# Fitting a nanobody to a ferric uptake regulator

The starting design is a 116-residue nanobody (VHH) that has no reliably predicted way of sitting on its target, a ferric uptake regulator family protein from Bacillota. All structures and binding outcomes here are computed, and none comes from an experiment.

Target sequence: MQARRTSKKRSAIYEALCNTTAHPSAEQIYTQLKPEIPDLSLGTVYRNLNVLMQDGLIITVGHVNGEERYDANTSDHSHFVCTKCGRVDDVFLDLSIDKRYPNVEELTGGTVKGHSLSYFGLCKNCCE

Starting design: QVQLQESGGGLVQAGGSLRLSCVASGRPISSHPNVWFRQAPGKERKFVAAIDGEDTDYAESVKGRFTISRDNAKNTVHLQMNSLKPEDTAVYYCHSFDSSENEGYWGKGTQVTVSS

Here is the predicted structure of the unmutated complex.
């Protein structure tokens, strides 16, 4: 079984995600990187995002306005999503997860490996 | 202004083939990346294949079985799907992305059902 090759394009995609908190979509990453990597294709971006998720290096926020959004911060945290403009902010709430899911493993017979929690509303710019 | 219309879906036996078409209007399809996505019942929409200029790319689950191509004269993108499996059952969506305007366009989707 061959080990997965390191890709210059995959590394650039990962670095772009590491250097932002904007939670970009695949197409936003493509638009950002295309000038620097002229032979980058959109398909390559989608494929490498799937690889990065499979490897546990990034997570998805879920779909926001019809587009998957990505986050390189894999720590246990939540997101706030503006339902008007699609802005996504990180929310760092300590410790409450264990209190909210006391019985999940007992109820399902499974092993909990994580969770996701998102809040939906209007950001300060859209509230007015 | 860009409109995308998918066709070619249907019911097919496992091992069979289908050819999906996506006709674009409003802009030449050759000016932008074009992507096929699919959404299985109860699941998130997932990447299938993309064509960007002469470059093509595929999800691992379909590589070797599906071929994306483009007919610029007819402003159409095709997805040839061979050796179909029940797990290929999904609604297939055509997508075109204009990076100069940061705008994406979606078709309405076409149902593909693969029976065992």
């Amino acid at each position: 079984m061959q080990a997965r090759r390191t890709s210059k394009k995959r590394s650039a995609i990962y670095e772009a995600l590491c250097n932002t908190t904007a939670h970009p979509s695949a197409e936003q990453i493509y638009t950002q990187l295309k000038p620097e990597i002229p032979d980058l294709s959109l398909g390559t971006v989608y494929r490498n995002l799937n690889v990065l998720m499979q490897d546990g290096l990034i997570i998805t926020v879920g779909h926001v306005n019809g587009e998957e959004r990505y986050d390189a911060n894999t720590s246990d945290h939540s997101h706030f999503v503006c339902t008007k403009c699609g802005r996504v902010d990180d929310v760092f709430l300590d410790l409450s997860i264990d209190k909210r899911y006391p019985n999940v493993e007992e109820l399902t017979g499974g092993t909990v490996k994580g969770h996701s929690l998102s809040y939906f509303g209007l950001c300060k710019n859209c509230c007015e | 202004q860009v409109q995308l219309q998918e066709s070619g879906g249907g019911l097919v036996q496992a091992g069979g083939s289908l050819r999906l078409s996506c006709v674009a209007s409003g802009r030449p399809i050759s000016s932008h990346p074009n992507v096929w996505f699919r959404q299985a019942p109860g699941k998130e929409r997932k990447f299938v294949a993309a064509i960007d200029g002469e470059d093509t790319d595929y999800a691992e689950s379909v590589k070797g079985r599906f071929t994306i191509s483009r007919d610029n004269a007819k402003n159409t993108v095709h997805l040839q799907m061979n050796s179909l499996k029940p797990e290929d059952t999904a609604v297939y969506y055509c997508h075109s992305f204009d990076s100069s305007e940061n705008e994406g366009y979606w078709g309405k989707g076409t149902q593909v059902t693969v029976s065992s």

Residues are numbered sequentially along each chain, without an antibody numbering scheme. Each mutant is made from and compared with the reference, the best design so far, which at first is the starting design.

## The CDR2 and CDR3 loops

What does D57->E/S99->G do to the binder?

Result: The pair is predicted to weaken binding. It lengthens an acidic side chain in CDR2 and removes a hydroxyl from CDR3. Neither design can be placed reliably on the target, so contacts cannot explain the loss or assign it to one edit.

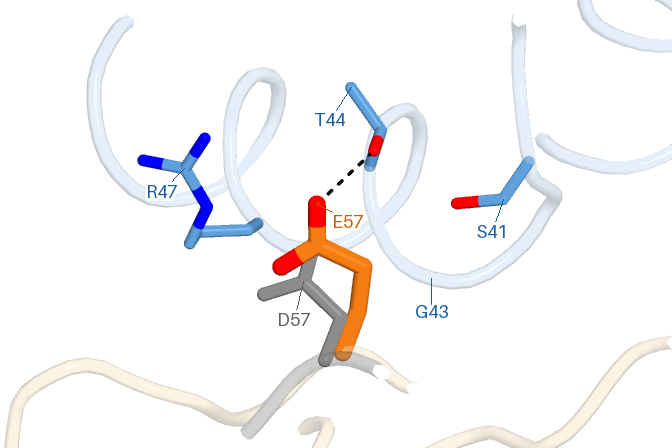
D57->E is shown near target S41, G43, T44 and R47, with the old side chain gray, the new one orange and target residues blue. The close-ups each come from a single predicted structure, whose polar contacts are dashed; a bond that most other predictions lack is treated as absent in the text.

How does G104->S, in CDR3, fare?

Result: It is predicted to strengthen binding and becomes the reference. The binder now takes a defined position, with S104 hydrogen-bonded to target E67, a strand residue. Serine offers this carboxylate a hydroxyl that glycine lacks, and may also make the loop less flexible.

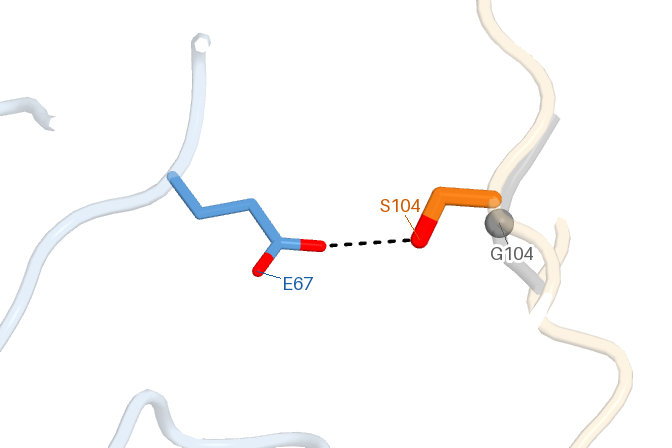
G104->S is shown beside target E67.

What follows from D55->T/N102->G?

Result: Together these edits are predicted to strengthen binding, and both are carried forward. Binder D55 only grazes target D39 and S41, whereas T55 rests against S41. Threonine may help by improving the fit and removing a negative charge near D39. Binder position 102 has no lasting target contact before or after, but glycine could alter the loop, so neither edit earns sole credit.

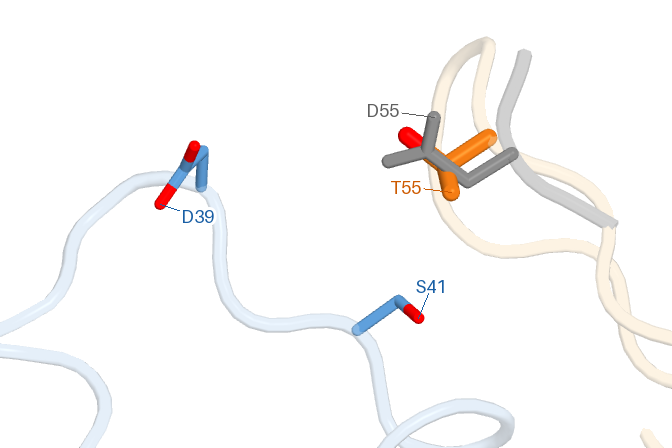
D55->T is shown with target D39 and S41.

## Around target E27, Y30 and E67

What happens when D52->L puts a hydrophobic side chain in CDR2?

Result: Predicted binding weakens sharply. Binder D52 lies against target S41 and hydrogen-bonds to Y30 and the backbone of L42. Leucine is similar in shape but its side chain cannot accept hydrogen bonds, which probably explains why the mutant finds no dependable position.

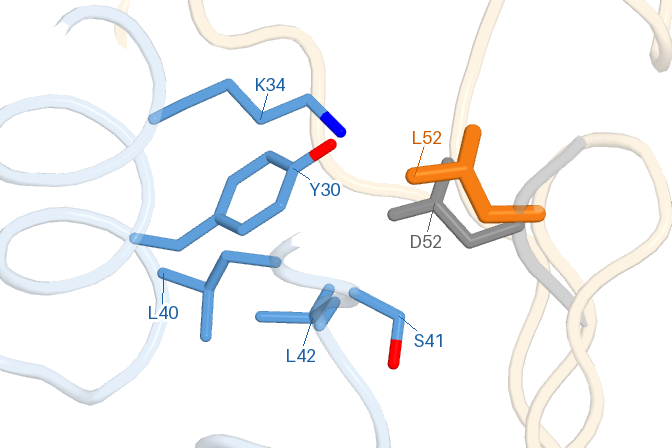
D52->L is overlaid on the reference pose, near target Y30, S41 and L42.

How does H95->Y, at the base of CDR3, compare?

Result: It is predicted to weaken binding greatly. Tyrosine keeps histidine's hydrogen bond to target E27 and adds packing there, while binder R45 loses its bond to the backbone of target G66. The larger ring may shift the interface, though the contacts do not fully explain so large a loss.

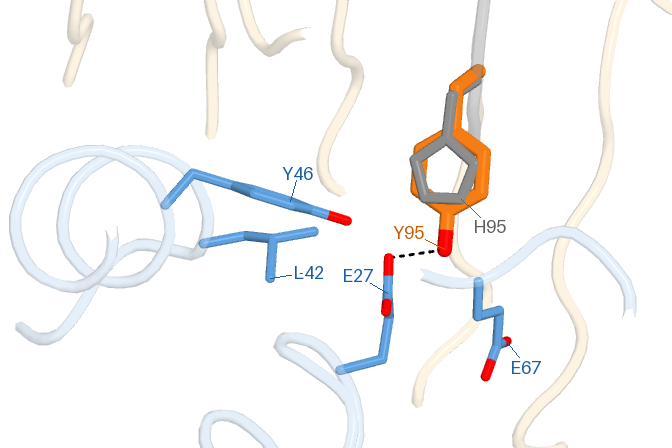
H95->Y is shown among target E27, L42, Y46 and E67.

What is the effect of D52->R/S104->P?

Result: Much weaker binding is predicted, and the binder's placement becomes uncertain. Arginine reverses the charge of the side chain that bonds to target Y30 and the L42 backbone. Proline removes the hydroxyl that meets target E67 and constrains the loop. Either edit could be responsible.

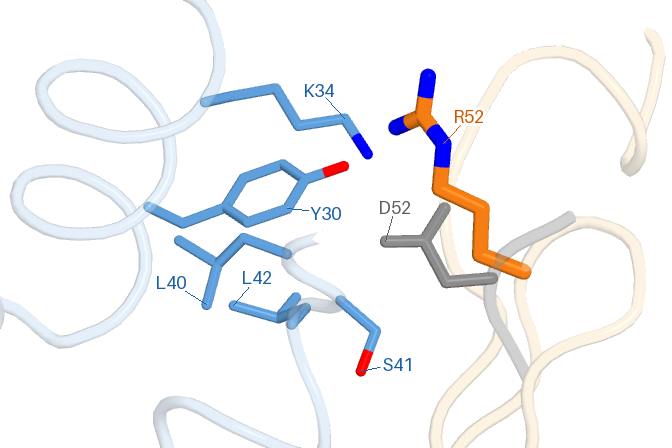
D52->R is laid onto the reference pose beside target Y30, K34 and L42.

What if S104->G restores the original glycine?

Result: The reversal is predicted to weaken binding, so S104 stays. The hydrogen bond to target E67 disappears, as does the bond from binder R45 to target G66. New packing of binder V35 against target Y46, and of binder H95 against target E27, apparently does not compensate. Serine thus beats glycine in two different backgrounds.

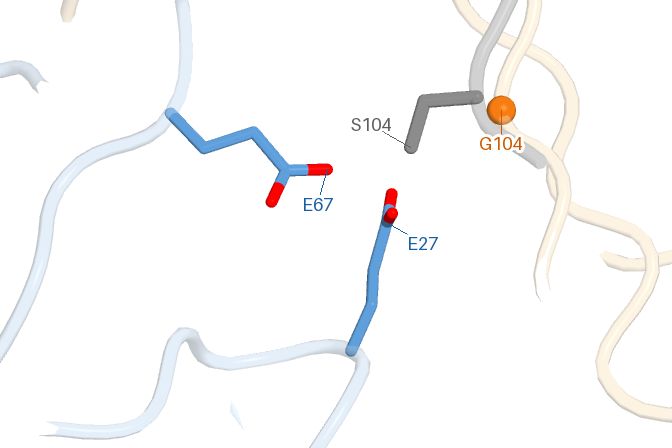
S104->G is shown with target E27 and E67.

What does F97->Y do by adding a hydroxyl to a CDR3 ring?

Result: Predicted binding is essentially unchanged, and the reference keeps F97. Both rings lie against target E27, Y30 and L42. Tyrosine adds hydrogen bonds to target T31 and the E27 backbone, while binder R45 loses its bond to target G66. Extra hydrogen bonds need not bring a net gain, partly because polar groups must give up water to form them.

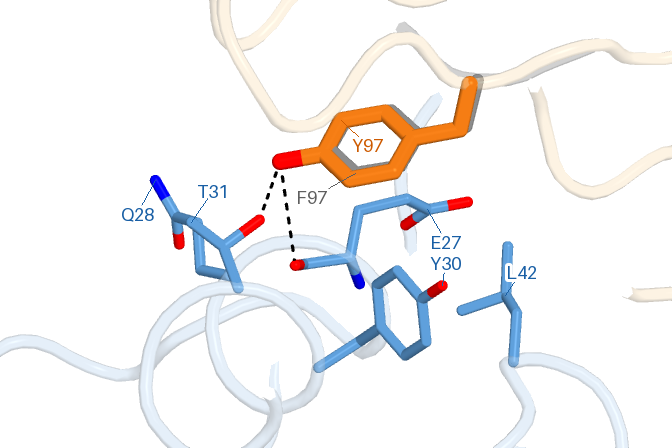
F97->Y is shown among target E27, Q28, Y30, T31 and L42.

How does the binder respond to P33->Y in CDR1?

Result: This edit is predicted to weaken binding severely. The compact proline nestles against target Y30 and L42, whereas the mutant has no well-defined placement. Tyrosine is plausibly too bulky for that space.

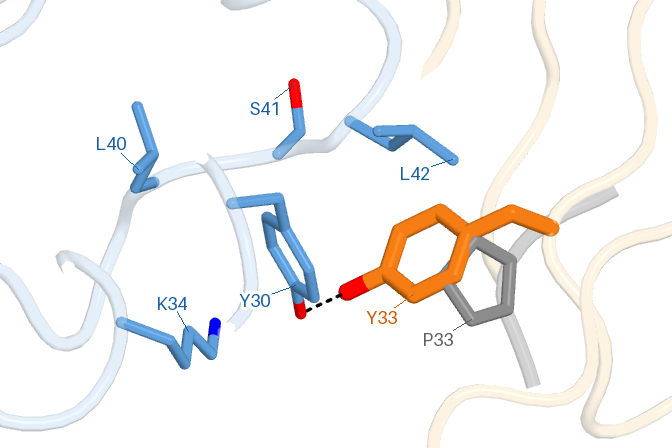
P33->Y is shown near target Y30, K34 and L42.

## CDR2 and the target surface around S41

What comes of D52->V/Y58->Q?

Result: Binding is predicted to weaken greatly, with no clear arrangement of the complex. Valine, like leucine, cannot reproduce the bonds from binder D52 to target Y30 and L42. Binder Y58 only brushes target R47, making position 52 the likelier cause, although this mutant does not separate the edits.

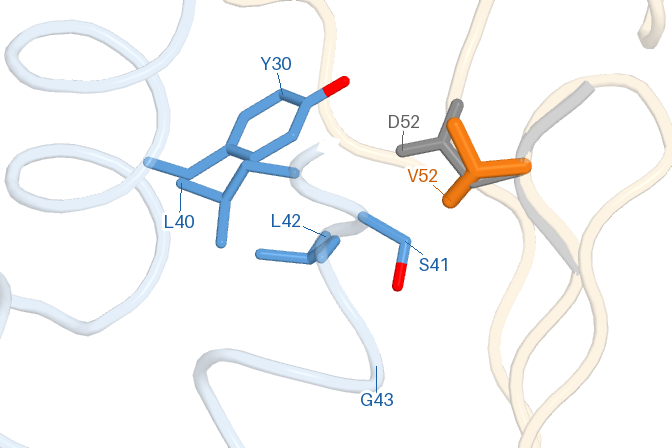
D52->V is superimposed on the reference pose near target Y30, S41, L42 and G43.

How does a positive charge, introduced by T55->R, affect binding?

Result: It is predicted to weaken binding substantially. Arginine keeps the packing against target S41 and gains both a salt bridge and a backbone hydrogen bond with target D39. However, it also comes close to the positive target K9. That repulsion, perhaps with the cost of ordering a long side chain, may outweigh the new bonds.

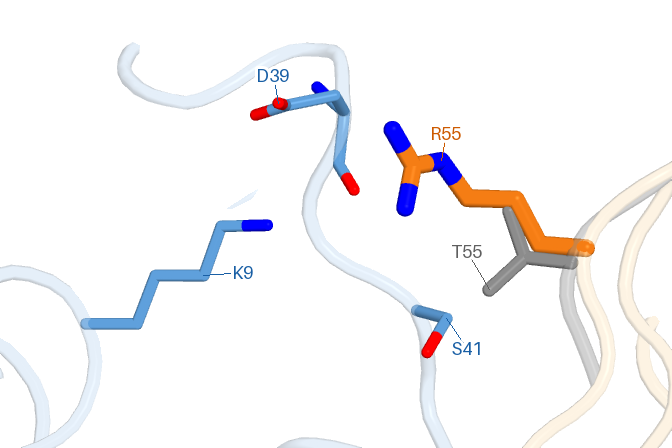
T55->R is shown with target K9, D39 and S41.

What happens when D52->E lengthens the side chain by one carbon?

Result: The edit is predicted to strengthen binding, and this mutant becomes the reference. Glutamate preserves the hydrogen bonds to target Y30 and the L42 backbone, along with the packing against S41. It also lies against Y30 and forms a salt bridge with target K34. The extra reach seems to let the same acidic group gain a partner without giving up the old ones.

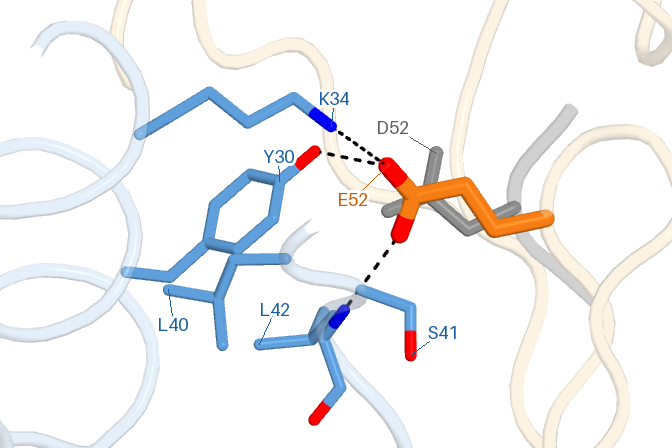
D52->E is shown among target Y30, K34, L40, S41 and L42.

## The patch formed by target Y30 and L42

How does the larger ring of F97->W perform?

Result: Predicted binding stays about level, so F97 remains. Tryptophan keeps the contacts with target E27, Y30 and L42 and adds a hydrogen bond to T31, but binder S99 no longer rests on target Y30. The site appears to accommodate a larger aromatic group without rewarding it.

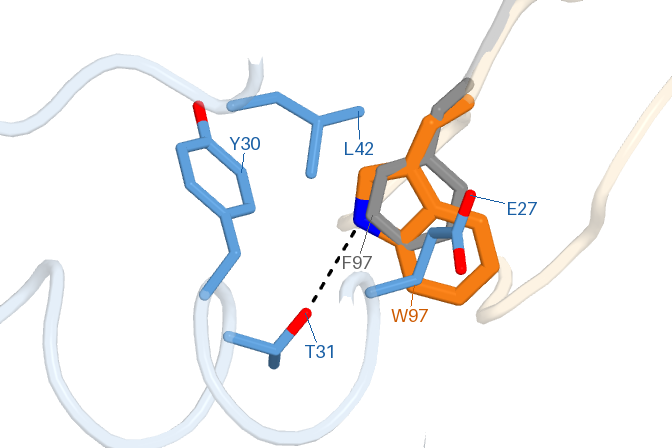
F97->W is shown with target E27, Y30, T31 and L42.

What does P33->A change?

Result: It makes little difference to predicted binding and is not adopted. Alanine still touches target L42 but loses Y30, while binder S104 switches its hydrogen bond from target E67 to E27. Taken with P33->Y, this suggests that small size matters more here than the proline ring itself.

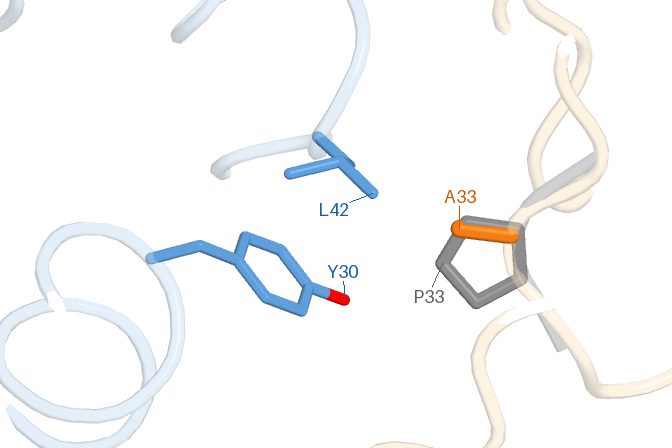
P33->A is shown beside target Y30 and L42.

Where does F97->V leave the binder?

Result: A large weakening of binding is predicted. Valine reaches target E27 and L42 but not Y30, and the bonds from binder R45 to target G66 and from binder S104 to target E67 are lost. Since phenylalanine, tyrosine and tryptophan perform similarly as single alternatives, the likely need is a broad side chain that spans the patch to Y30.

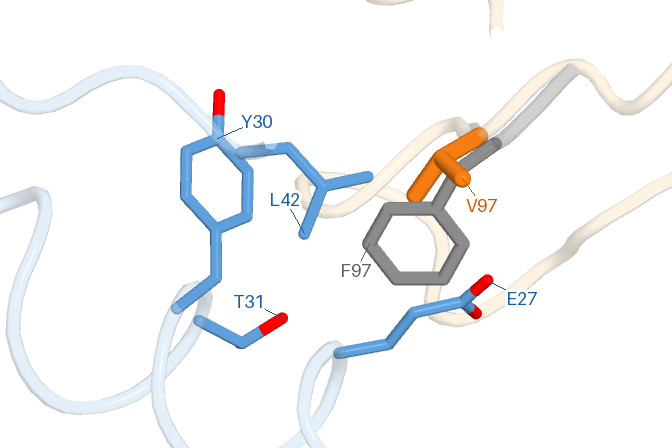
F97->V is shown near target E27, Y30, T31 and L42.

What is the outcome of E52->D/S99->E?

Result: The combination is predicted to weaken binding sharply. Aspartate keeps the hydrogen bonds but gives up the salt bridge to target K34 and the packing against Y30. Binder E99 touches target Y30 just as serine does. Elsewhere, binder V35 meets target Y46 and binder S104 bonds to target E27, but binder E44 approaches the like-charged target E68. The earlier single edit at position 52 suggests that shortening it explains part of the loss, while the share due to E99 is not isolated.

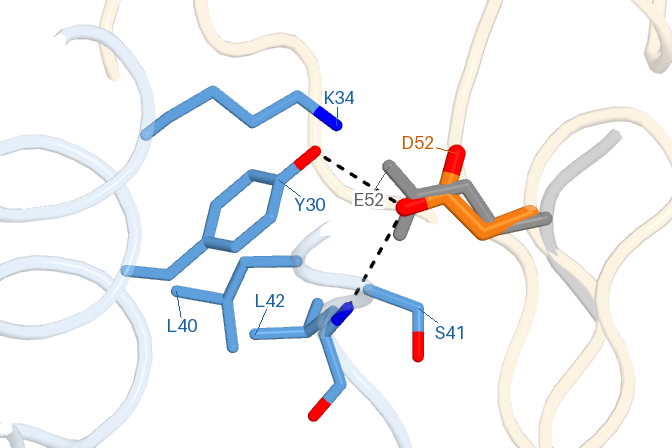
E52->D is shown with target Y30, K34, S41 and L42.

How does an aromatic side chain fare in E52->Y?

Result: Predicted binding weakens drastically, and the mutant cannot be placed with confidence. Tyrosine lacks the charge that pairs with target K34, and its ring probably fits poorly where the carboxylate meets target Y30 and the L42 backbone.

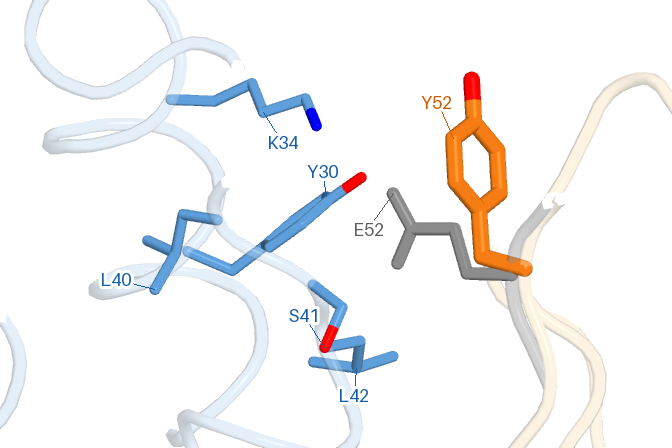
E52->Y is overlaid on the reference pose near target Y30, K34 and L42.

What does F97->Y/S104->D do in CDR3?

Result: These edits are predicted to weaken binding greatly, leaving no dependable placement. In the reference, binder F97 covers target E27, Y30 and L42, and binder S104 bonds to target E67. F97->Y alone is about neutral in an earlier background, so suspicion falls on D104, which would put a negative charge near target E67 and E27. A joint effect remains possible.

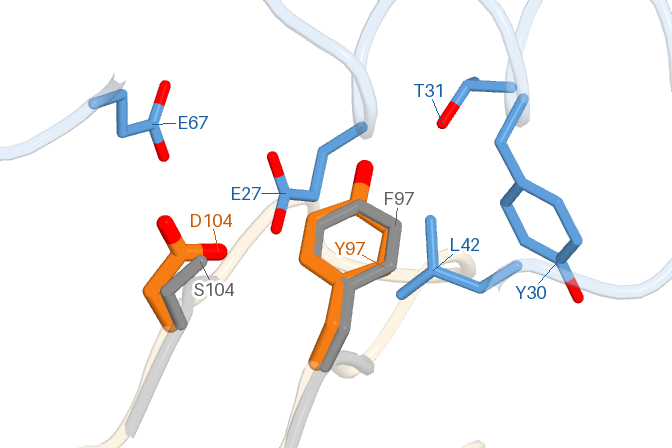
F97->Y/S104->D is laid onto the reference pose with target E27, Y30, T31, L42 and E67.

## The whole interface

The best design carries D52->E/D55->T/N102->G/G104->S. It is predicted to bind far more strongly than the starting design, and its interface is modelled with moderate confidence.

Final design: QVQLQESGGGLVQAGGSLRLSCVASGRPISSHPNVWFRQAPGKERKFVAAIEGETTDYAESVKGRFTISRDNAKNTVHLQMNSLKPEDTAVYYCHSFDSSEGESYWGKGTQVTVSS

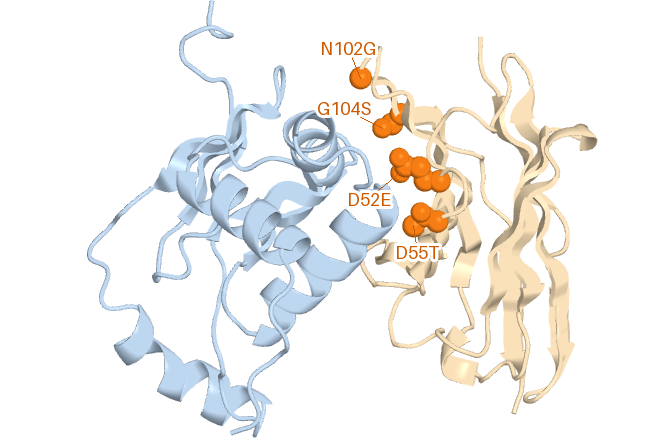
The final complex is shown with the target pale blue, the binder pale orange and side chains that differ from the start as orange spheres.

Much of the modelled interface uses unchanged residues. Binder D57 hydrogen-bonds to target S41 and T44 and forms a salt bridge with R47. In the framework, binder F37 and F47 lie against target Y46, while binder E44 and R45 bond to target H63 and the G66 backbone, respectively. None of these binder positions is tested alone.

Around target Y30 and L42, the predictions favor a binder with an acid at 52, preferably a glutamate that reaches target K34, an aromatic ring at 97 and a small residue at 33. Nearby, they favor histidine at 95 facing target E27, serine at 104 offering a hydroxyl to target E67, and probably a compact, neutral threonine at 55 against target S41. They argue against hydrophobic or positive side chains at 52, tyrosine at 33 or 95, valine at 97, arginine at 55 and, less certainly, an acid at 99 or 104.